# Side chains at the interface of a minibinder and a DUF4375 protein

The binder covers a largely helical surface of its target, a DUF4375 domain-containing protein from Bacillaceae, where aromatic and aliphatic side chains lie among charged ones. All structures and binding outcomes here are computed predictions, not measurements.

Target sequence: MENKYGKKVTPVHKFMRYFIDHNKNIPLQKLIDKKYDHSLFRPLLAETEDYVLQHISYIHAGSFVTYLIDTYGLDKFEQLYNKSEPENRLTEIYGMTTVELENEWIQYIKKNITFTSDDRLELDSFYIINSEIDSIDPEIFEKE

Starting binder, 65 residues: MKKWEKKVFKFLREKGISPDNIFTKEEIKELQEIVEEGEKEEDDDDILAKFLLAFAEPKLLASIK

Here is the predicted structure of the unmutated complex.
């Protein structure tokens, strides 16, 4: 059994590595902020870039959750779901600010995720040729 | 904690990590049913529920190709 003995969360972290390398990583603070919930996770889907933004937003969330579970354990991650206030819960549970957690997550991806030229060609084909990742409002990717 | 969230955590403790790793077809179907239950109960104000869905939703993670 590979999944709980190895770190085989390769598709989600590979996509995240691609986003980081292309400056298309969404700040963690925006991912957890209600202000951005509709634009990131529940868009009206009126435009093609709405689908792309929703897609990458879910990948970001999946990669971050996978990182927390792999690094700090499932039991600690589950504690987030027993608290009432999301932003305070991350700091309270993990003892780090949102920015500190984000920096650790991003550095983990950069340092540990192998990314071949074949991987890059495949994701370029998907996100540059077949989807409109470059049409997403660049302000989405700016830190607050 | 919501009922479907408890089911996801139980699934993860029993079966292991992300569905993108190594789940049997039966395990993937089980997780999909739990996720579909969670999608029906999703609250606009529940950011952490969305994060759990993003981790547990094999369709979103597997549909890149």
């Amino acid at each position: 059994m590979e999944n709980k003995y190895g770190k085989k969360v390769t598709p989600v972290h590979k996509f995240m590595r691609y986003f980081i390398d292309h400056n298309k990583n969404i700040p963690l603070q925006k991912l957890i902020d209600k202000k951005y919930d509709h634009s990131l996770f529940r868009p009206l889907l009126a435009e093609t870039e709405d689908y792309v933004l929703q897609h990458i937003s879910y990948i970001h969330a999946g990669s971050f959750v996978t990182y927390l579970i792999d690094t700090y354990g499932l039991d600690k991650f589950e504690q987030l779901y027993n608290k009432s206030e999301p932003e305070n819960r991350l700091t309270e549970i993990y003892g780090m600010t949102t920015v500190e957690l984000e920096n650790e997550w991003i550095q983990y991806i950069k340092k540990n995720i192998t990314f071949t030229s074949d991987d890059r060609l495949e994701l370029d084909s998907f996100y540059i040729i077949n989807s409109e990742i470059d049409s997403i409002d660049p302000e989405i990717f700016e830190k607050e | 904690m919501k009922k479907w969230e408890k089911k996801v955590f139980k699934f993860l403790r029993e079966k292991g990590i992300s569905p993108d790793n190594i789940f049997t077809k039966e395990e993937i179907k089980e997780l999909q049913e739990i996720v579909e239950e969670g999608e029906k109960e999703e609250d606009d104000d529940d950011i952490l529920a969305k994060f759990l869905l993003a981790f547990a939703e094999p369709k979103l993670l597997a549909s890149i190709k």

The binder's first helix lies against target L74, E78 and Y81, while its third helix crosses target I32, F41, A61 and V65. Each mutant is made from the best design so far and compared with it.

## 1. L52M

The L52M mutant is predicted to engage the target less strongly than the starting design. Leucine, in the third helix, rests against target Y81 and forms a backbone hydrogen bond with it. Methionine keeps the contact but loses the bond, and binder E42 loses its salt bridge to target R42. Either loss may contribute, and leucine stays.

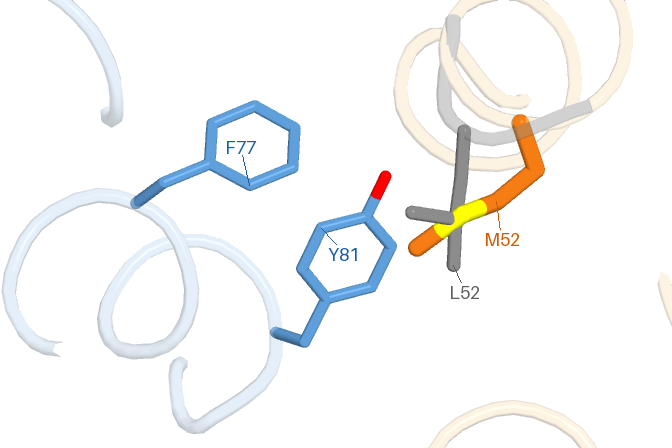
L52M beside target F77 and Y81, with the old side chain gray, the new one orange and target residues blue. The close-ups each come from a single predicted structure, whose polar contacts are dashed; some don't hold up in repeat predictions, and the text doesn't count them.

## 2. P58F

For P58F, the model expects binding to rise. Proline, in the third helix, makes no lasting contact, whereas phenylalanine reaches target V12 and I59. The binder repositions: its I17 and P19 meet target L74 and D70, while its L48 and I64 leave target R89 and H55. Covering nonpolar surface probably helps, as may removing a proline from a helix. P58F is carried forward.

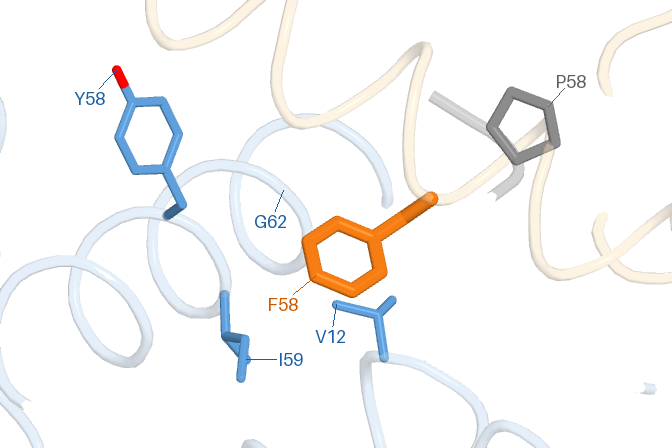
P58F near target V12, Y58, I59 and G62, with the old binder overlaid on the new pose.

## 3. F51Y

With F51Y, predicted affinity is greatly diminished. This third-helix phenylalanine sits among target L31, I32, F41, A61, F64 and V65. Tyrosine adds a hydrogen bond to the L31 backbone but loses I32 and F64. The hydrophobic pocket seems to accommodate a hydroxyl poorly, even when it finds a partner.

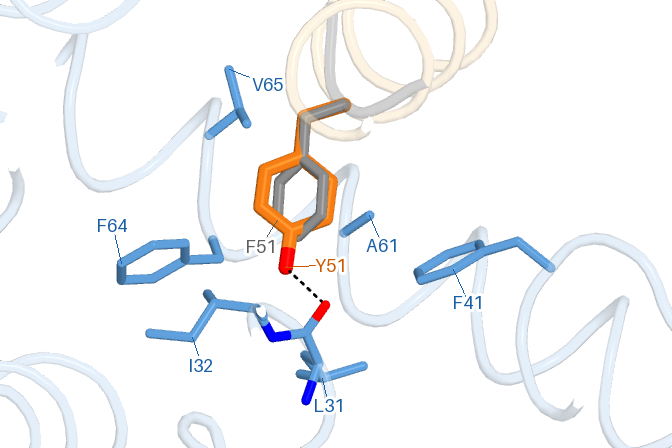
F51Y among target L31, I32, F41, A61, F64 and V65.

## 4. L61M

The modelled grip of the L61M mutant neither tightens nor loosens. Both side chains touch target V9 from late in the third helix, suggesting that either nonpolar shape serves. Binder P19 leaves target D70 at no apparent cost. Leucine stays.

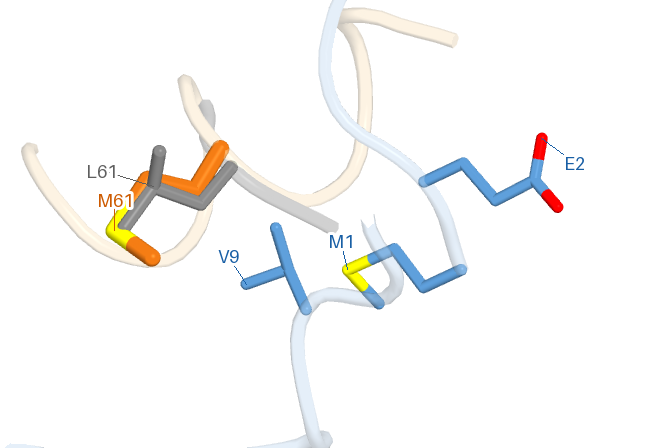
L61M near target M1, E2 and V9.

## 5. L12W

The L12W mutant is predicted to bind about as strongly as the best design so far. Tryptophan, like leucine, leans from the first helix onto target L74, and its larger ring finds no new partner. Binder R13 and P19 lose touch with target L74 and D70, respectively. The substitution is not kept.

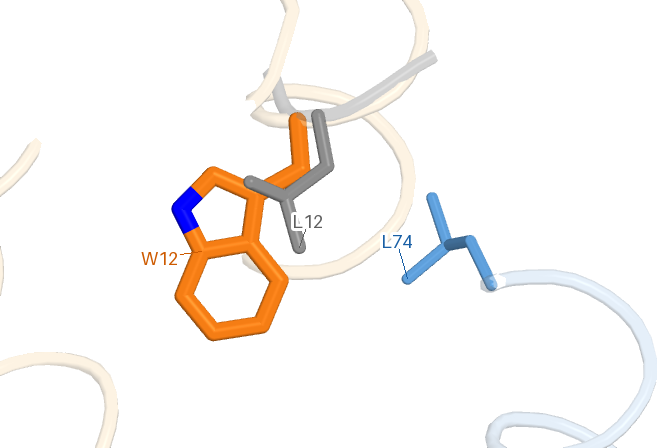
L12W beside target L74.

## 6. F55Y

For F55Y, binding is expected to rise. Both rings lie against target V65, T66 and I69 from the third helix. Elsewhere, binder L48 regains target R89 and binder L52 forms its backbone hydrogen bond to target Y81, while binder P19 leaves target D70. The hydroxyl shows no hydrogen bond to the target, so its benefit may be indirect. F55Y joins P58F in the best design so far.

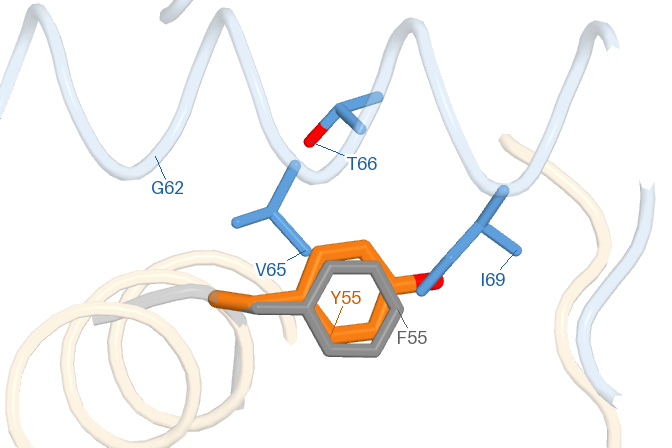
F55Y beside target G62, V65, T66 and I69.

## 7. A54P

Computed affinity drops sharply with A54P. Alanine fits against target Y58 and A61, but proline keeps only Y58. The binder shifts, its F51 losing target L31 and F64 and its L48 losing target R89. Proline cannot donate a backbone hydrogen bond and probably distorts the third helix.

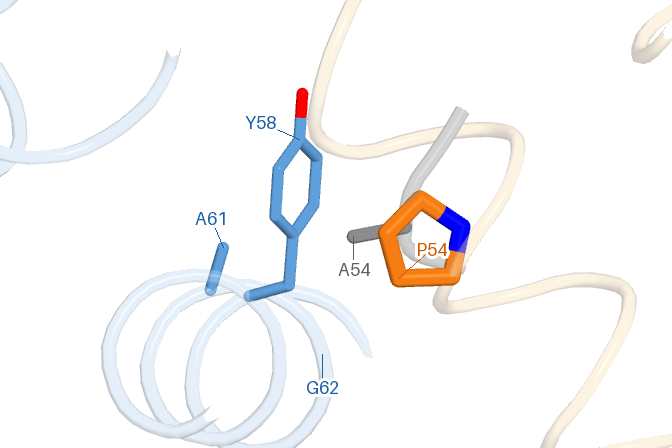
A54P near target Y58, A61 and G62.

## 8. F9L

The predicted grip of the F9L mutant loosens greatly. From the first helix, phenylalanine spans target L74, F77, E78 and Y81, while leucine reaches only F77 and E78. As the binder moves, its M1 leaves target E78, its L12 leaves target L74, and its L52 loses the hydrogen bond to target Y81. Hydrophobicity without the broad ring appears insufficient.

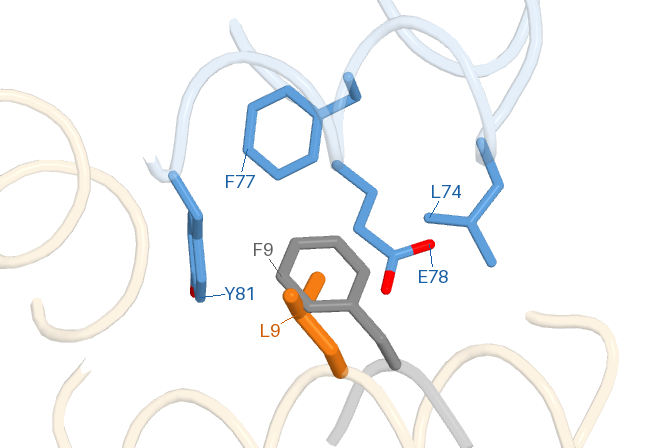
F9L among target L74, F77, E78 and Y81.

## 9. D44N

The D44N mutant is modelled as binding less strongly than the best design so far. This loop aspartate only grazes target D37, H38, R42 and L45, and asparagine holds no stable contact. Binder D46 gains a salt bridge to target R89, but binder M1 leaves target E78 and binder L52 loses its hydrogen bond to target Y81. Those distant losses may outweigh the gain.

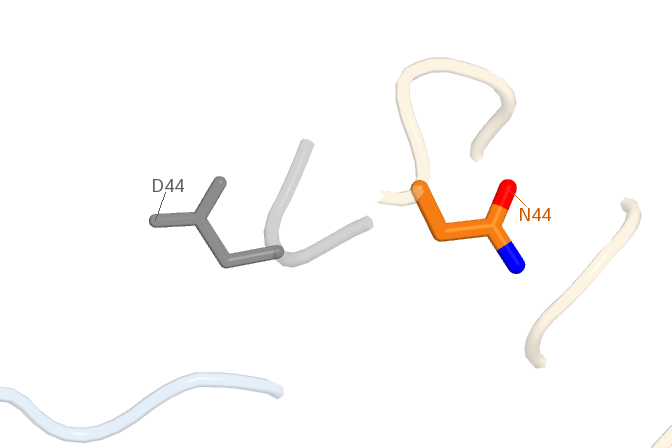
D44N, with the old binder overlaid on the new pose and no target residue near enough to draw.

## 10. F9H

For F9H, the model expects binding to fall steeply. Phenylalanine lies against target L74, F77, E78 and Y81, but the histidine mutant cannot be placed reliably, so its contacts are unknown. Together with F9L, this suggests a need for a ring that is both large and nonpolar.

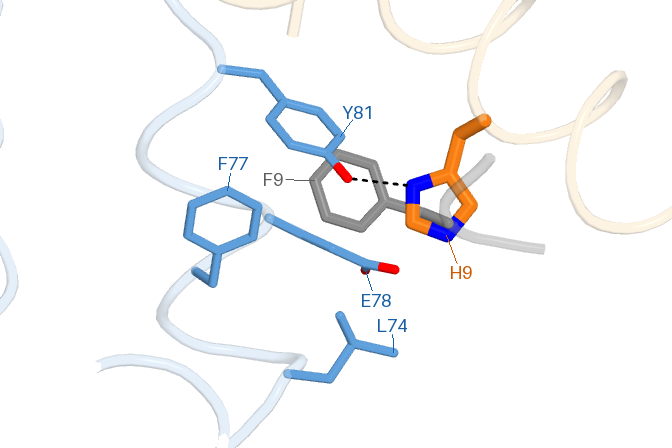
F9H with target L74, F77, E78 and Y81.

## 11. F58R

Predicted affinity is much diminished by F58R. Phenylalanine covers target V12, I59 and G62, of which arginine retains only V12. The binder settles differently, its I47 losing target I32 and its L48 losing both target R89 and a backbone hydrogen bond to target Y81. A charged group likely suits this nonpolar patch poorly.

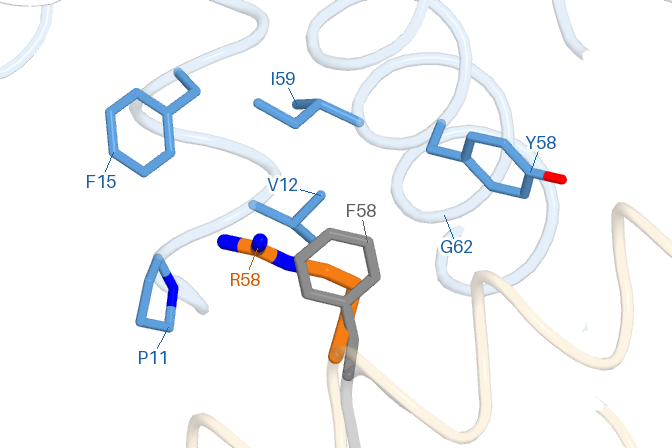
F58R near target P11, V12, F15, Y58, I59 and G62.

## 12. D44K

The computed grip of the D44K mutant stays about the same. Where aspartate merely brushes the target, lysine lies along target R42 and makes a backbone hydrogen bond with it. These contacts may offset the loss of aspartate, and lost negative charge alone seems unable to explain D44N. Aspartate stays.

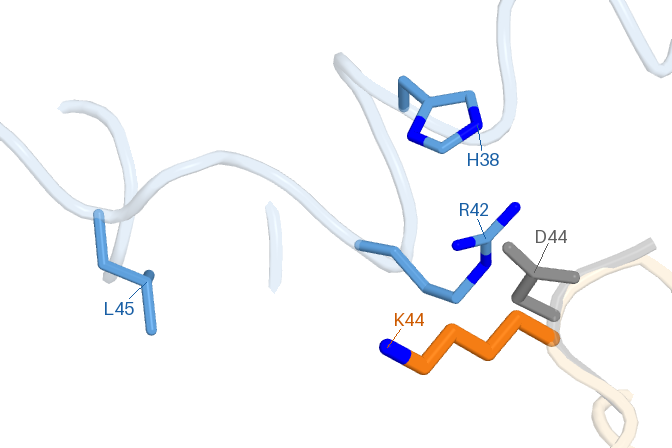
D44K beside target H38, R42 and L45.

## 13. E42R

The E42R mutant is predicted to engage the target less strongly. The loop glutamate skims target Y58, whereas arginine hydrogen-bonds to it and presses against the target's own R42. Bringing positive charges together may cost more than the new contacts return.

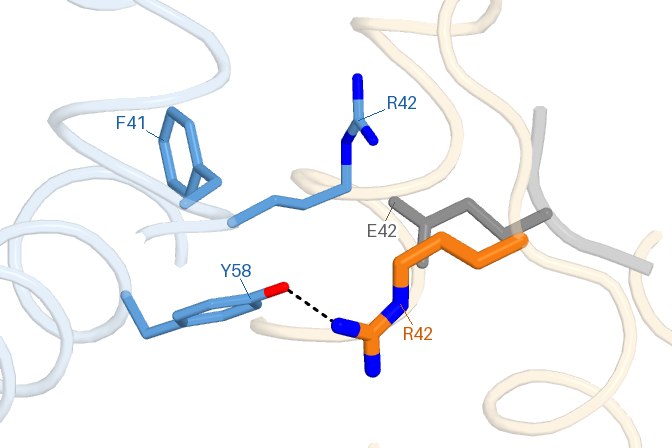
Binder E42R near target F41, R42 and Y58.

## 14. D45I

For D45I, binding is expected to fall a long way. The loop aspartate rests against target K34, and isoleucine finds no steady partner. An acid beside lysine is plausibly favorable, and a branched hydrophobe may disturb the loop, but the contacts alone do not explain so large an effect.

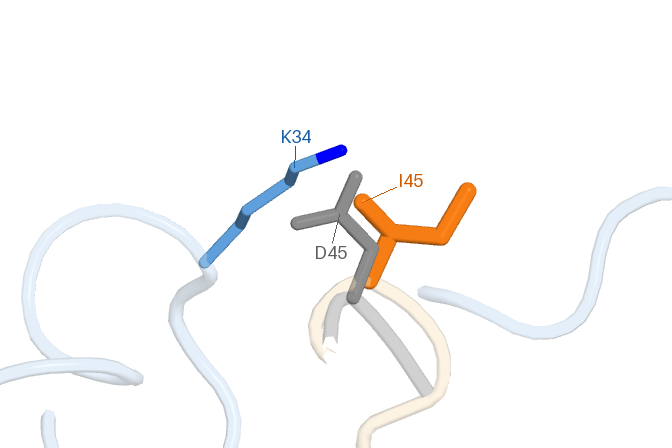
D45I beside target K34.

## 15. F58I

With F58I, predicted affinity is roughly retained. Isoleucine keeps target V12 and G62 while giving up I59. Set beside proline and arginine, it suggests that this position needs a sizeable hydrophobe, not necessarily an aromatic one. Phenylalanine stays.

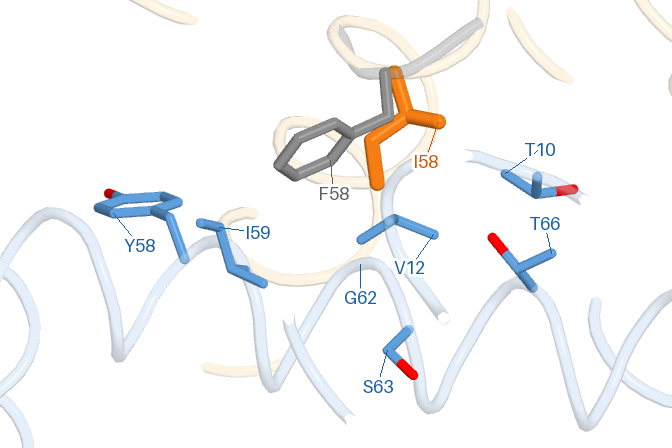
F58I with nearby target residues, including V12, I59 and G62.

## 16. E5A

The modelled grip of the E5A mutant loosens greatly. Glutamate extends from the first helix to target Y81, while alanine makes no persistent contact. No salt bridge to the target is lost, so the longer side chain may matter for covering the ring, though the size of the drop remains unexplained.

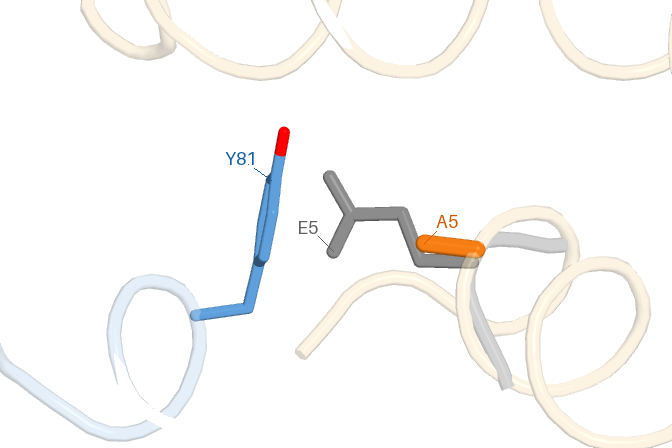
E5A beside target Y81.

## The final design and what the target favors

The best design overall is P58F+F55Y, predicted to bind far better than the starting design.

Final sequence: MKKWEKKVFKFLREKGISPDNIFTKEEIKELQEIVEEGEKEEDDDDILAKFLLAYAEFKLLASIK

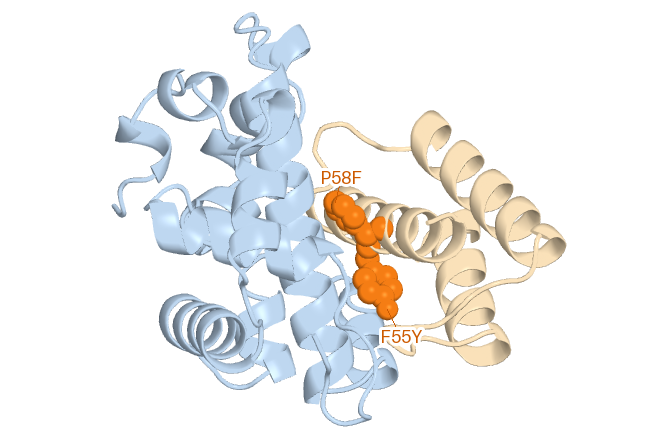
The final complex, with the target pale blue, the binder pale orange and the side chains from P58F+F55Y as orange spheres.

The predictions favor a largely nonpolar interface anchored by phenylalanine at binder positions 9 and 51, the first against target L74, F77 and Y81 and the second in the pocket around target L31, F64 and V65. Binder position 58 does best with phenylalanine or isoleucine over target V12, position 55 with tyrosine, and position 54 with alanine rather than proline.

Around this core, they favor keeping binder E5 and L52 against target Y81, and binder D45 beside target K34. Binder positions 12 and 61 tolerate the other hydrophobes tried, and 44 tolerates lysine, all without gain.

They disfavor a smaller or more polar side chain at binder position 9, a hydroxyl at 51, proline at 54 or 58, arginine at 42 or 58, asparagine at 44 and isoleucine at 45. As F51Y and E42R illustrate, a new hydrogen bond does not by itself improve predicted binding.